# Shaping a minibinder against a Streptomyces niveus DUF6415 protein

Target, a DUF6415 family natural product biosynthesis protein: MHRQSGGLDSLTLQLRGHVNLLIAELEQAMQQSEDLRAVAGIGEARRRVSGGPSALGPMRHAQCLARSTVALCAHLGRLAVSV

Starting minibinder, 94 residues: MRKDLLRVYKLIAKVLDTSDPKKRARYQAKLSKATMRLDRRHAKNKDSKRGRVLADILSDLGVLAQTPPEQQAEVAKALRKARAERRAAEAAAS

Modelled complex:
Amino acid sequence: MHRQSGGLDSLTLQLRGHVNLLIAELEQAMQQSEDLRAVAGIGEARRRVSGGPSALGPMRHAQCLARSTVALCAHLGRLAVSV
Amino acid sequence: MRKDLLRVYKLIAKVLDTSDPKKRARYQAKLSKATMRLDRRHAKNKDSKRGRVLADILSDLGVLAQTPPEQQAEVAKALRKARAERRAAEAAAS
């Protein structure tokens, strides 16, 4: 019961942390050279983490955050694995 | 490391996006399996370079989960910087 009511909120908190970590990792990876797709993804992700769920509702907010984690992680893979 | 995380993120997005109960349950089972694989790699490789990198990432995510949202960007930058400094120190010591 108590875990049900906090499940989406807990996931949203975790996703916000993941997005912020991925942004920091991407910014570090781009210190030497700019990648326009990653810059756009960071901007979108920053807007999502600074905003609350009020406009879209809590489920849609979590969905958007999860999509940002996928996009940012994919960009990081592209930039960090250039060996 | 990063591929395991990407798969976990993709499965989370799938669970959240899927409304059909049967399909959602299937994605949830896959997510559980992927999370267990990630945890198993962490435990099995704790003394290896790969296991230490994973442990650092998981520790940083734990710290960020307890961090107020308005501070998370700055804390994430500090955690990344500290990890880079530790890795450089390890390389210099070898």
């Amino acid at each position: 019961m108590h875990r049900q009511s906090g499940g989406l909120d807990s996931l949203t908190l975790q996703l916000r942390g993941h997005v912020n970590l991925l942004i920091a990792e991407l910014e570090q990876a781009m210190q030497q050279s700019e990648d326009l797709r990653a810059v756009a993804g960071i901007g979108e992700a920053r807007r999502r983490v600074s905003g609350g769920p009020s406009a879209l509702g809590p489920m849609r907010h979590a969905q958007c955050l999860a999509r940002s984690t996928v996009a940012l992680c994919a960009h990081l893979g592209r930039l960090a694995v250039s060996v | 490391m990063r591929k395991d995380l990407l798969r976990v993120y993709k499965l989370i997005a799938k669970v959240l996006d899927t409304s059909d109960p049967k399909k959602r349950a299937r994605y949830q089972a896959k997510l559980s399996k992927a999370t267990m694989r990630l945890d198993r790699r962490h435990a099995k490789n704790k003394d290896s370079k790969r296991g230490r990198v994973l442990a650092d990432i998981l520790s940083d995510l734990g710290v960020l989960a307890q961090t107020p949202p308005e501070q998370q960007a700055e804390v994430a930058k500090a955690l990344r910087k500290a990890r880079a400094e530790r890795r450089a120190a390890e390389a210099a010591a070898s």

The site lay on two helical stretches of the target, roughly Leu11 to Gln28 and Met59 to Ala74. Binder helix 1 reached across both, while helices 3 and 4 lay along the first. Each step applied one or more mutations to the reference, meaning the best design up to that point. None of these binders was made or assayed, so all structures and binding effects are predictions.

## Helix 1 and the near end of helix 4

Step 1 was L6H, at a binder leucine that rested against target Val70 and Cys73. Predicted binding was essentially unchanged, and the starting design remained the reference. The histidine kept both contacts, reached target Ala74 and hydrogen-bonded to the Val70 backbone. The cost of partly burying a polar ring may have offset those gains.

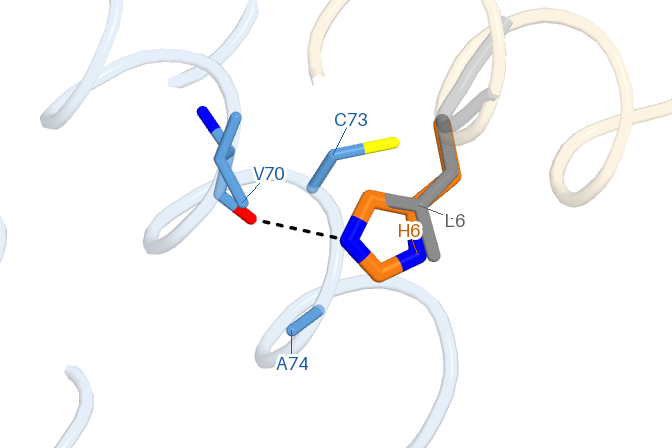
Binder L6H beside target Val70, Cys73 and Ala74, with the old side chain in gray, the new one in orange and target residues in blue. In every panel, a dashed line is a polar contact in that particular model; some don't hold up in repeat predictions, and the text doesn't count them.

Step 2, Y9S, replaced a binder tyrosine that hydrogen-bonded to target His18 and also lay against Leu22, Thr69, Val70 and Cys73. The variant was predicted to bind far worse. It could not be placed reliably on the target, probably because serine is much too small to bridge the two helices as the ring had.

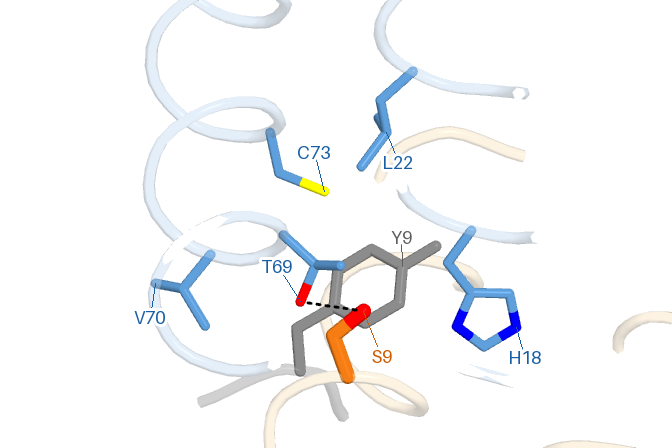
Binder Y9S among target His18, Leu22, Thr69, Val70 and Cys73.

In step 3, Q72A shortened a helix 4 glutamine that only grazed target Leu13, Arg16, Gly17 and Asn20. Predicted binding was reduced. Alanine retained just a faint contact with Asn20, and the binder shifted, losing among other contacts the salt bridge from its Asp17 to target Arg67. The glutamine may therefore have helped set the binder's orientation.

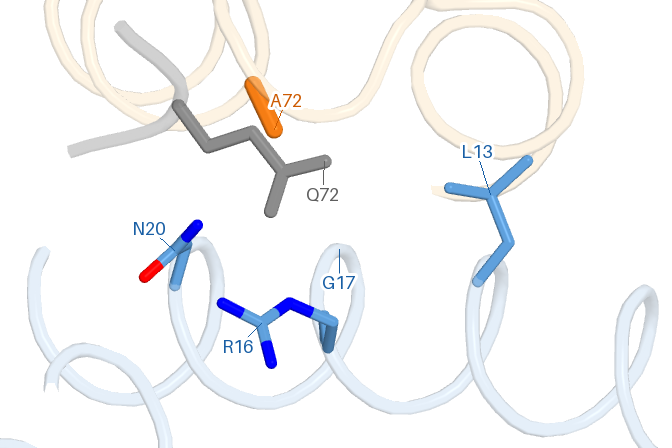
Binder Q72A near target Leu13, Arg16, Gly17 and Asn20.

Step 4 introduced I12Q on helix 1, where the isoleucine touched target Leu11. This improved predicted binding and became the reference. Glutamine still lay against Leu11, and neighboring binder Ala13 gained contact with target Ala66. An unbranched side chain perhaps let the helix settle closer.

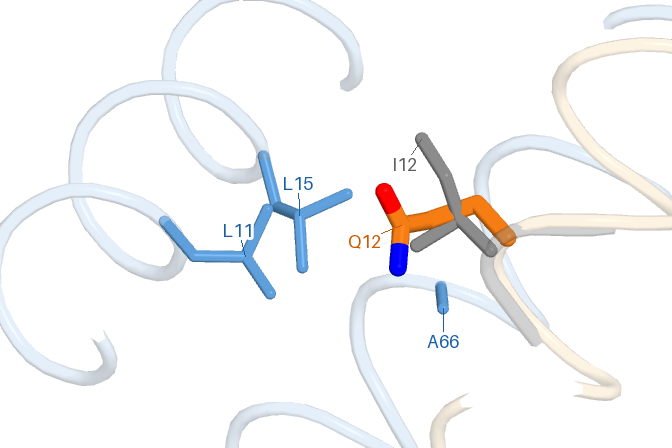
Binder I12Q with target Leu11, Leu15 and Ala66.

## The N-terminal end of the binder

Step 5, R2Y, changed a binder loop arginine that leaned on target Leu76. The result was about level by the score and was not kept. Tyrosine covered target Leu76, Gly77 and Ala80, which suggested that extra surface contact at this edge was worth little.

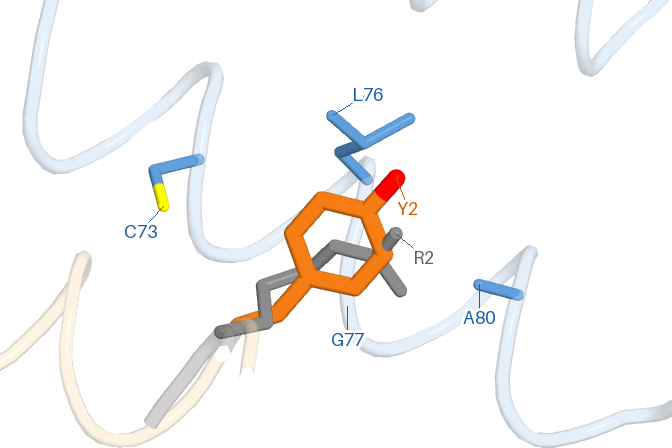
Binder R2Y near target Cys73, Leu76, Gly77 and Ala80.

Step 6 applied L6H to the design carrying I12Q, in which binder Leu6 touched target Val70, Cys73 and Ala74. The mutation was predicted to strengthen binding and was carried forward. Histidine held those contacts and added a hydrogen bond to the Val70 backbone. Its contacts matched those of step 1, so they did not explain the different outcome; the benefit apparently depended on binder Gln12.

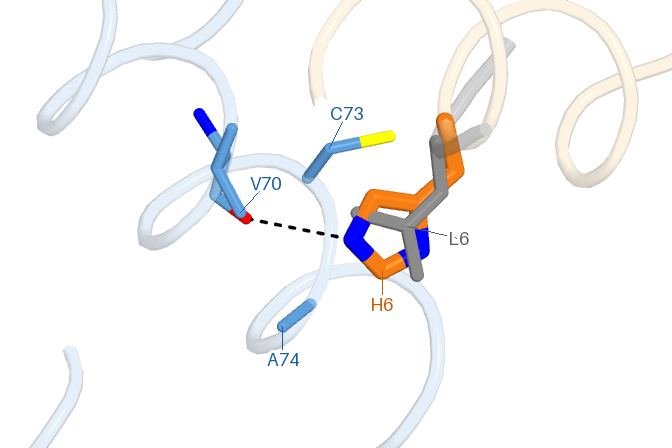
Binder L6H in the I12Q background, with target Val70, Cys73 and Ala74.

## Around target Leu21 and the target's C-terminus

Step 7 combined I57F + L61A + K77L. On helix 3, Ile57 had brushed target Leu21, and Leu61 had sat against target His18 and Leu21; on helix 4, Lys77 had just reached target Ala24. The combination was predicted to bind better, and all three mutations entered the reference.

Binder Phe57 now lay against target Leu21, Leu22 and Val83, binder Ala61 kept the His18 contact, and binder Leu77 rested on Ala24. Binder Asp60 and Ala76 also gained contact with target Leu21. A larger residue at 57 and a smaller one at 61 may have fitted that hydrophobic patch more closely, but this step could not assign credit to any one mutation.

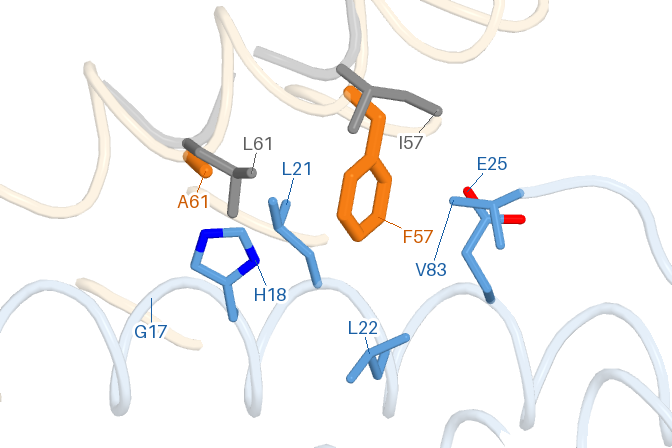
Binder I57F and L61A with target Gly17, His18, Leu21, Leu22, Glu25 and Val83.

Step 8 was L5H, at a helix 1 leucine in only marginal contact with target Val83. Predicted binding was sharply reduced. Histidine found no stable partner on the target, binder Ala76 lost target Leu21, and binder Arg83 lost its salt bridge to target Glu25. These distant losses suggested that the leucine supported the arrangement of the binder's own helices.

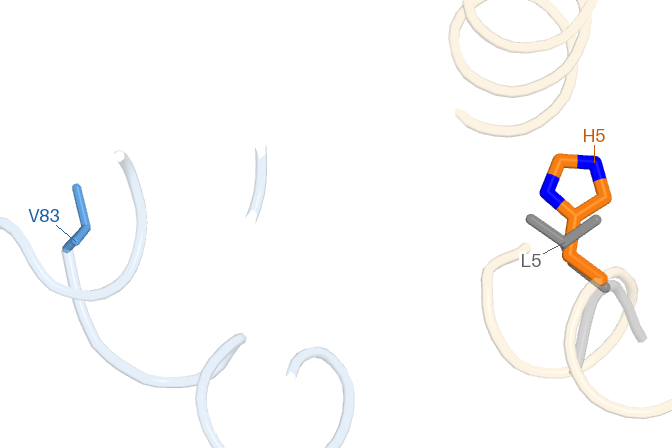
Binder L5H near target Val83.

Step 9 tried R2W + F57I + R80Q. Binder Arg2 had touched target Leu76 and Gly77 and hydrogen-bonded to the Val81 backbone, while binder Phe57 had covered the Leu21 patch. Binder Arg80 had lain along target Ala24, Glu25 and Gln28, forming a salt bridge with Glu25. The variant was far inferior by the score.

Tryptophan touched target Glu25, Leu76 and Gly77 without the hydrogen bond, isoleucine reached only Leu21, and glutamine kept the arginine's neighbors without the salt bridge. Binder Ala76 and Leu77 also lost their contacts with target Leu21 and Ala24, respectively. Any of these losses could have contributed.

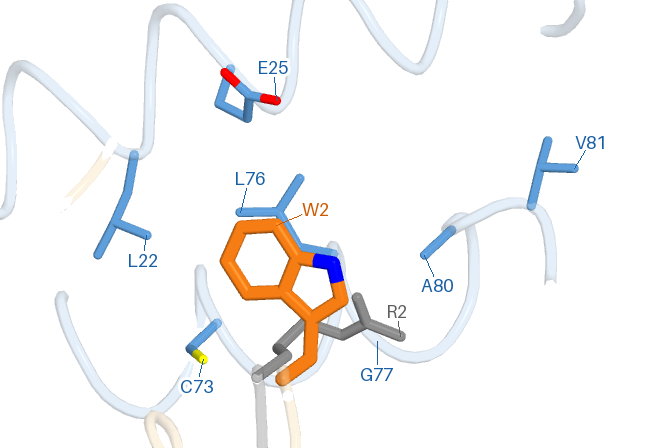
Binder R2W with nearby target residues including Glu25, Leu76, Gly77 and Val81.

## Along the target-facing sides of helices 1 and 3

Step 10 was L16Y + L64Q + R80W. Binder Leu16 had nestled against target Leu11, Ala62 and Gln63, with a backbone hydrogen bond to Gln63. Binder Leu64 had covered target Gly17 and Leu21, and binder Arg80 had paired with target Glu25. Together the mutations were predicted to weaken binding greatly, and no dependable bound arrangement emerged. Crowding by the two aromatics, a polar group on a hydrophobic patch and the lost charge were all plausible causes that could not be separated.

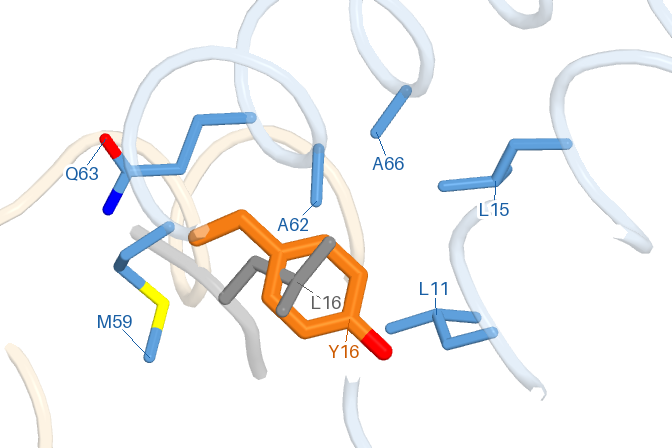
Binder L16Y among target Leu11, Leu15, Met59, Ala62, Gln63 and Ala66.

In step 11, D17Q neutralized the binder aspartate that formed a salt bridge with target Arg67. Predicted binding stayed about the same, so the reference kept Asp17. Glutamine only skimmed target Gln63, while binder Arg80 traded its salt bridge with target Glu25 for a hydrogen bond to Gln28. The Asp17 pairing may have contributed little, as is common when water competes for both charges.

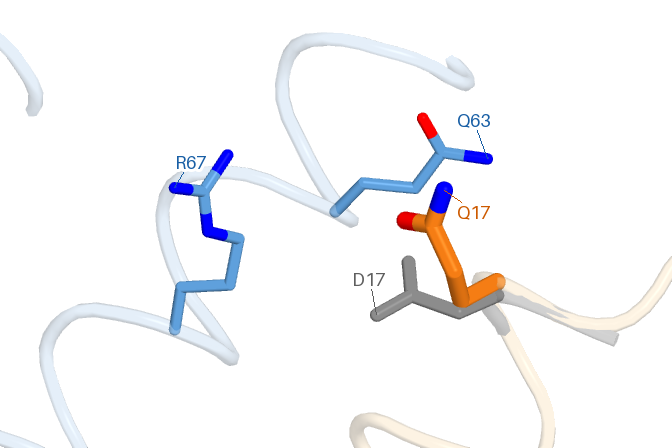
Binder D17Q beside target Gln63 and Arg67.

Step 12, Y9F, removed the hydroxyl from the binder tyrosine, which hydrogen-bonded to target His18 and also touched Met1, Leu22, Thr69, Val70 and Cys73. This design was predicted to bind much worse. Phenylalanine stayed in the same spot but lost the hydrogen bond and the contacts with Met1 and Val70. Taken with Y9S, this implied that the site needed both the ring and the hydroxyl at its tip.

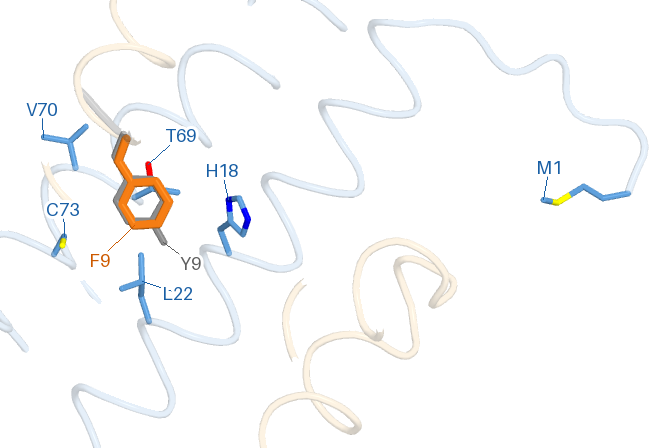
Binder Y9F among target Met1, His18, Leu22, Thr69, Val70 and Cys73.

Step 13 made L58F on helix 3, where the leucine had scarcely reached target His18. It was inferior to the reference by the score. Phenylalanine made fuller contact with His18, but binder Ala76 lost target Leu21. The larger ring may have pushed neighboring parts of the interface apart.

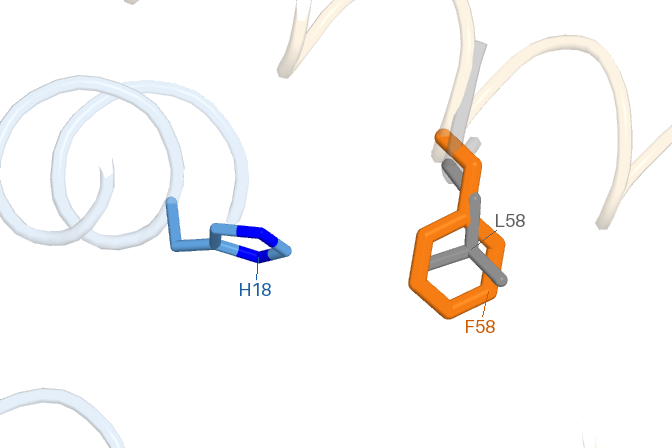
Binder L58F next to target His18.

## Helix 4 and the edge of helix 3

Step 14, L77K, restored the original binder lysine where leucine had rested on target Ala24. Predicted binding improved, and this became the reference. Lysine made only slight contact with Ala24, binder Ala65 gained target Leu13, and binder Arg80 swapped its Glu25 salt bridge for a hydrogen bond to target Gln28. Lysine may simply have suited a partly exposed position. The result also suggested that the gain in step 7 had come from the helix 3 pair.

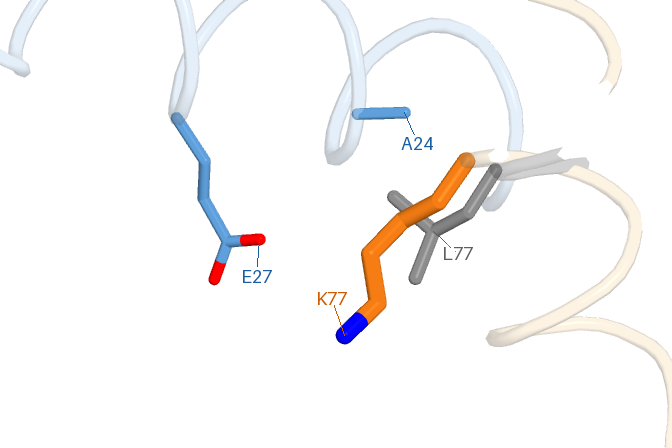
Binder L77K near target Ala24 and Glu27.

Step 15 was R50Q, at a helix 3 arginine with no lasting target contact. It left predicted binding effectively unchanged and was not retained. Glutamine did not engage the target either, as expected for a position outside the interface.

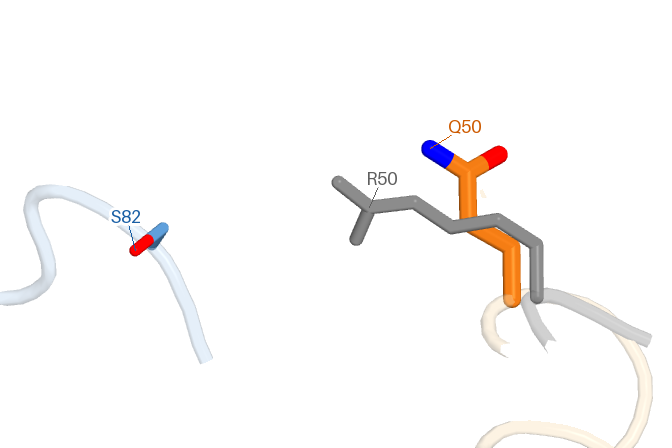
Binder R50Q with target Ser82.

In step 16, R83K exchanged the binder arginine that formed a salt bridge with target Glu25. The mutation was predicted to weaken binding severely. Lysine still made the salt bridge, but binder Ala76 lost target Leu21. Arginine's longer reach and broader charged group may have held helix 4 in a position that lysine could not maintain.

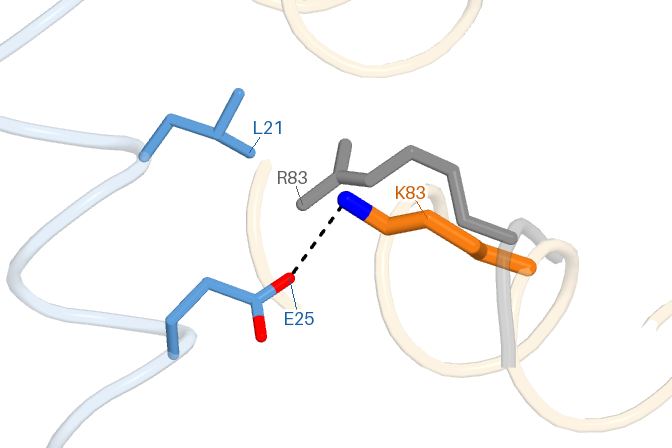
Binder R83K with target Leu21 and Glu25.

## The whole interface

The best design was the reference from step 14, carrying L6H + I12Q + I57F + L61A. It was predicted to bind far better than the starting design, with a confidently modelled interface.

Final sequence: MRKDLHRVYKLQAKVLDTSDPKKRARYQAKLSKATMRLDRRHAKNKDSKRGRVLADFLSDAGVLAQTPPEQQAEVAKALRKARAERRAAEAAAS

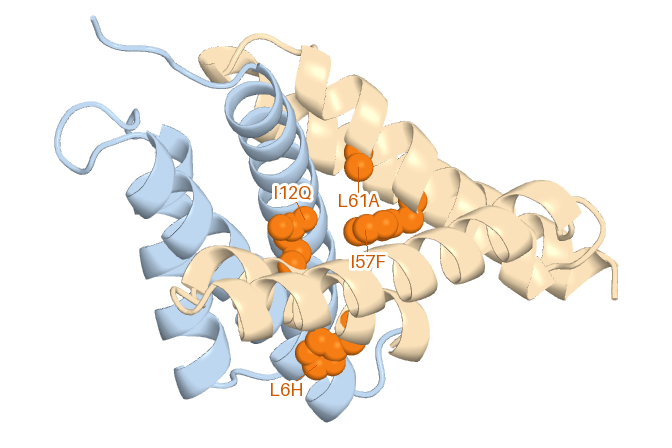
The final complex, with the target in pale blue, the binder in pale orange and the side chains that differ from the start as orange spheres.

On binder helix 1, the predictions favored a tyrosine at 9, spanning both target helices and hydrogen-bonding to target His18. They also favored glutamine at 12 against target Leu11 and, with that in place, histidine at 6 beside the target Val70 backbone. On helix 3, they favored aromatic Phe57 together with small Ala61 over target His18, Leu21 and Leu22. On helix 4, they preferred Gln72, which ended up hydrogen-bonded to target Asn20, lysine over leucine at 77, and arginine over lysine at 83 opposite target Glu25. Binder Leu16, Leu64 and Arg80 also lined the interface, but were changed only in combinations, so their individual requirements remained uncertain.

The predictions disfavored trimming binder Tyr9 or Gln72, putting histidine in place of hydrophobic Leu5, and enlarging Leu58 to phenylalanine. The substitutions tried alone at binder positions 2, 17 and 50 made little difference. A recurring warning sign was loss of the contact between binder Ala76 and target Leu21, which accompanied reduced predicted binding even when the mutated residue kept or increased its own contacts.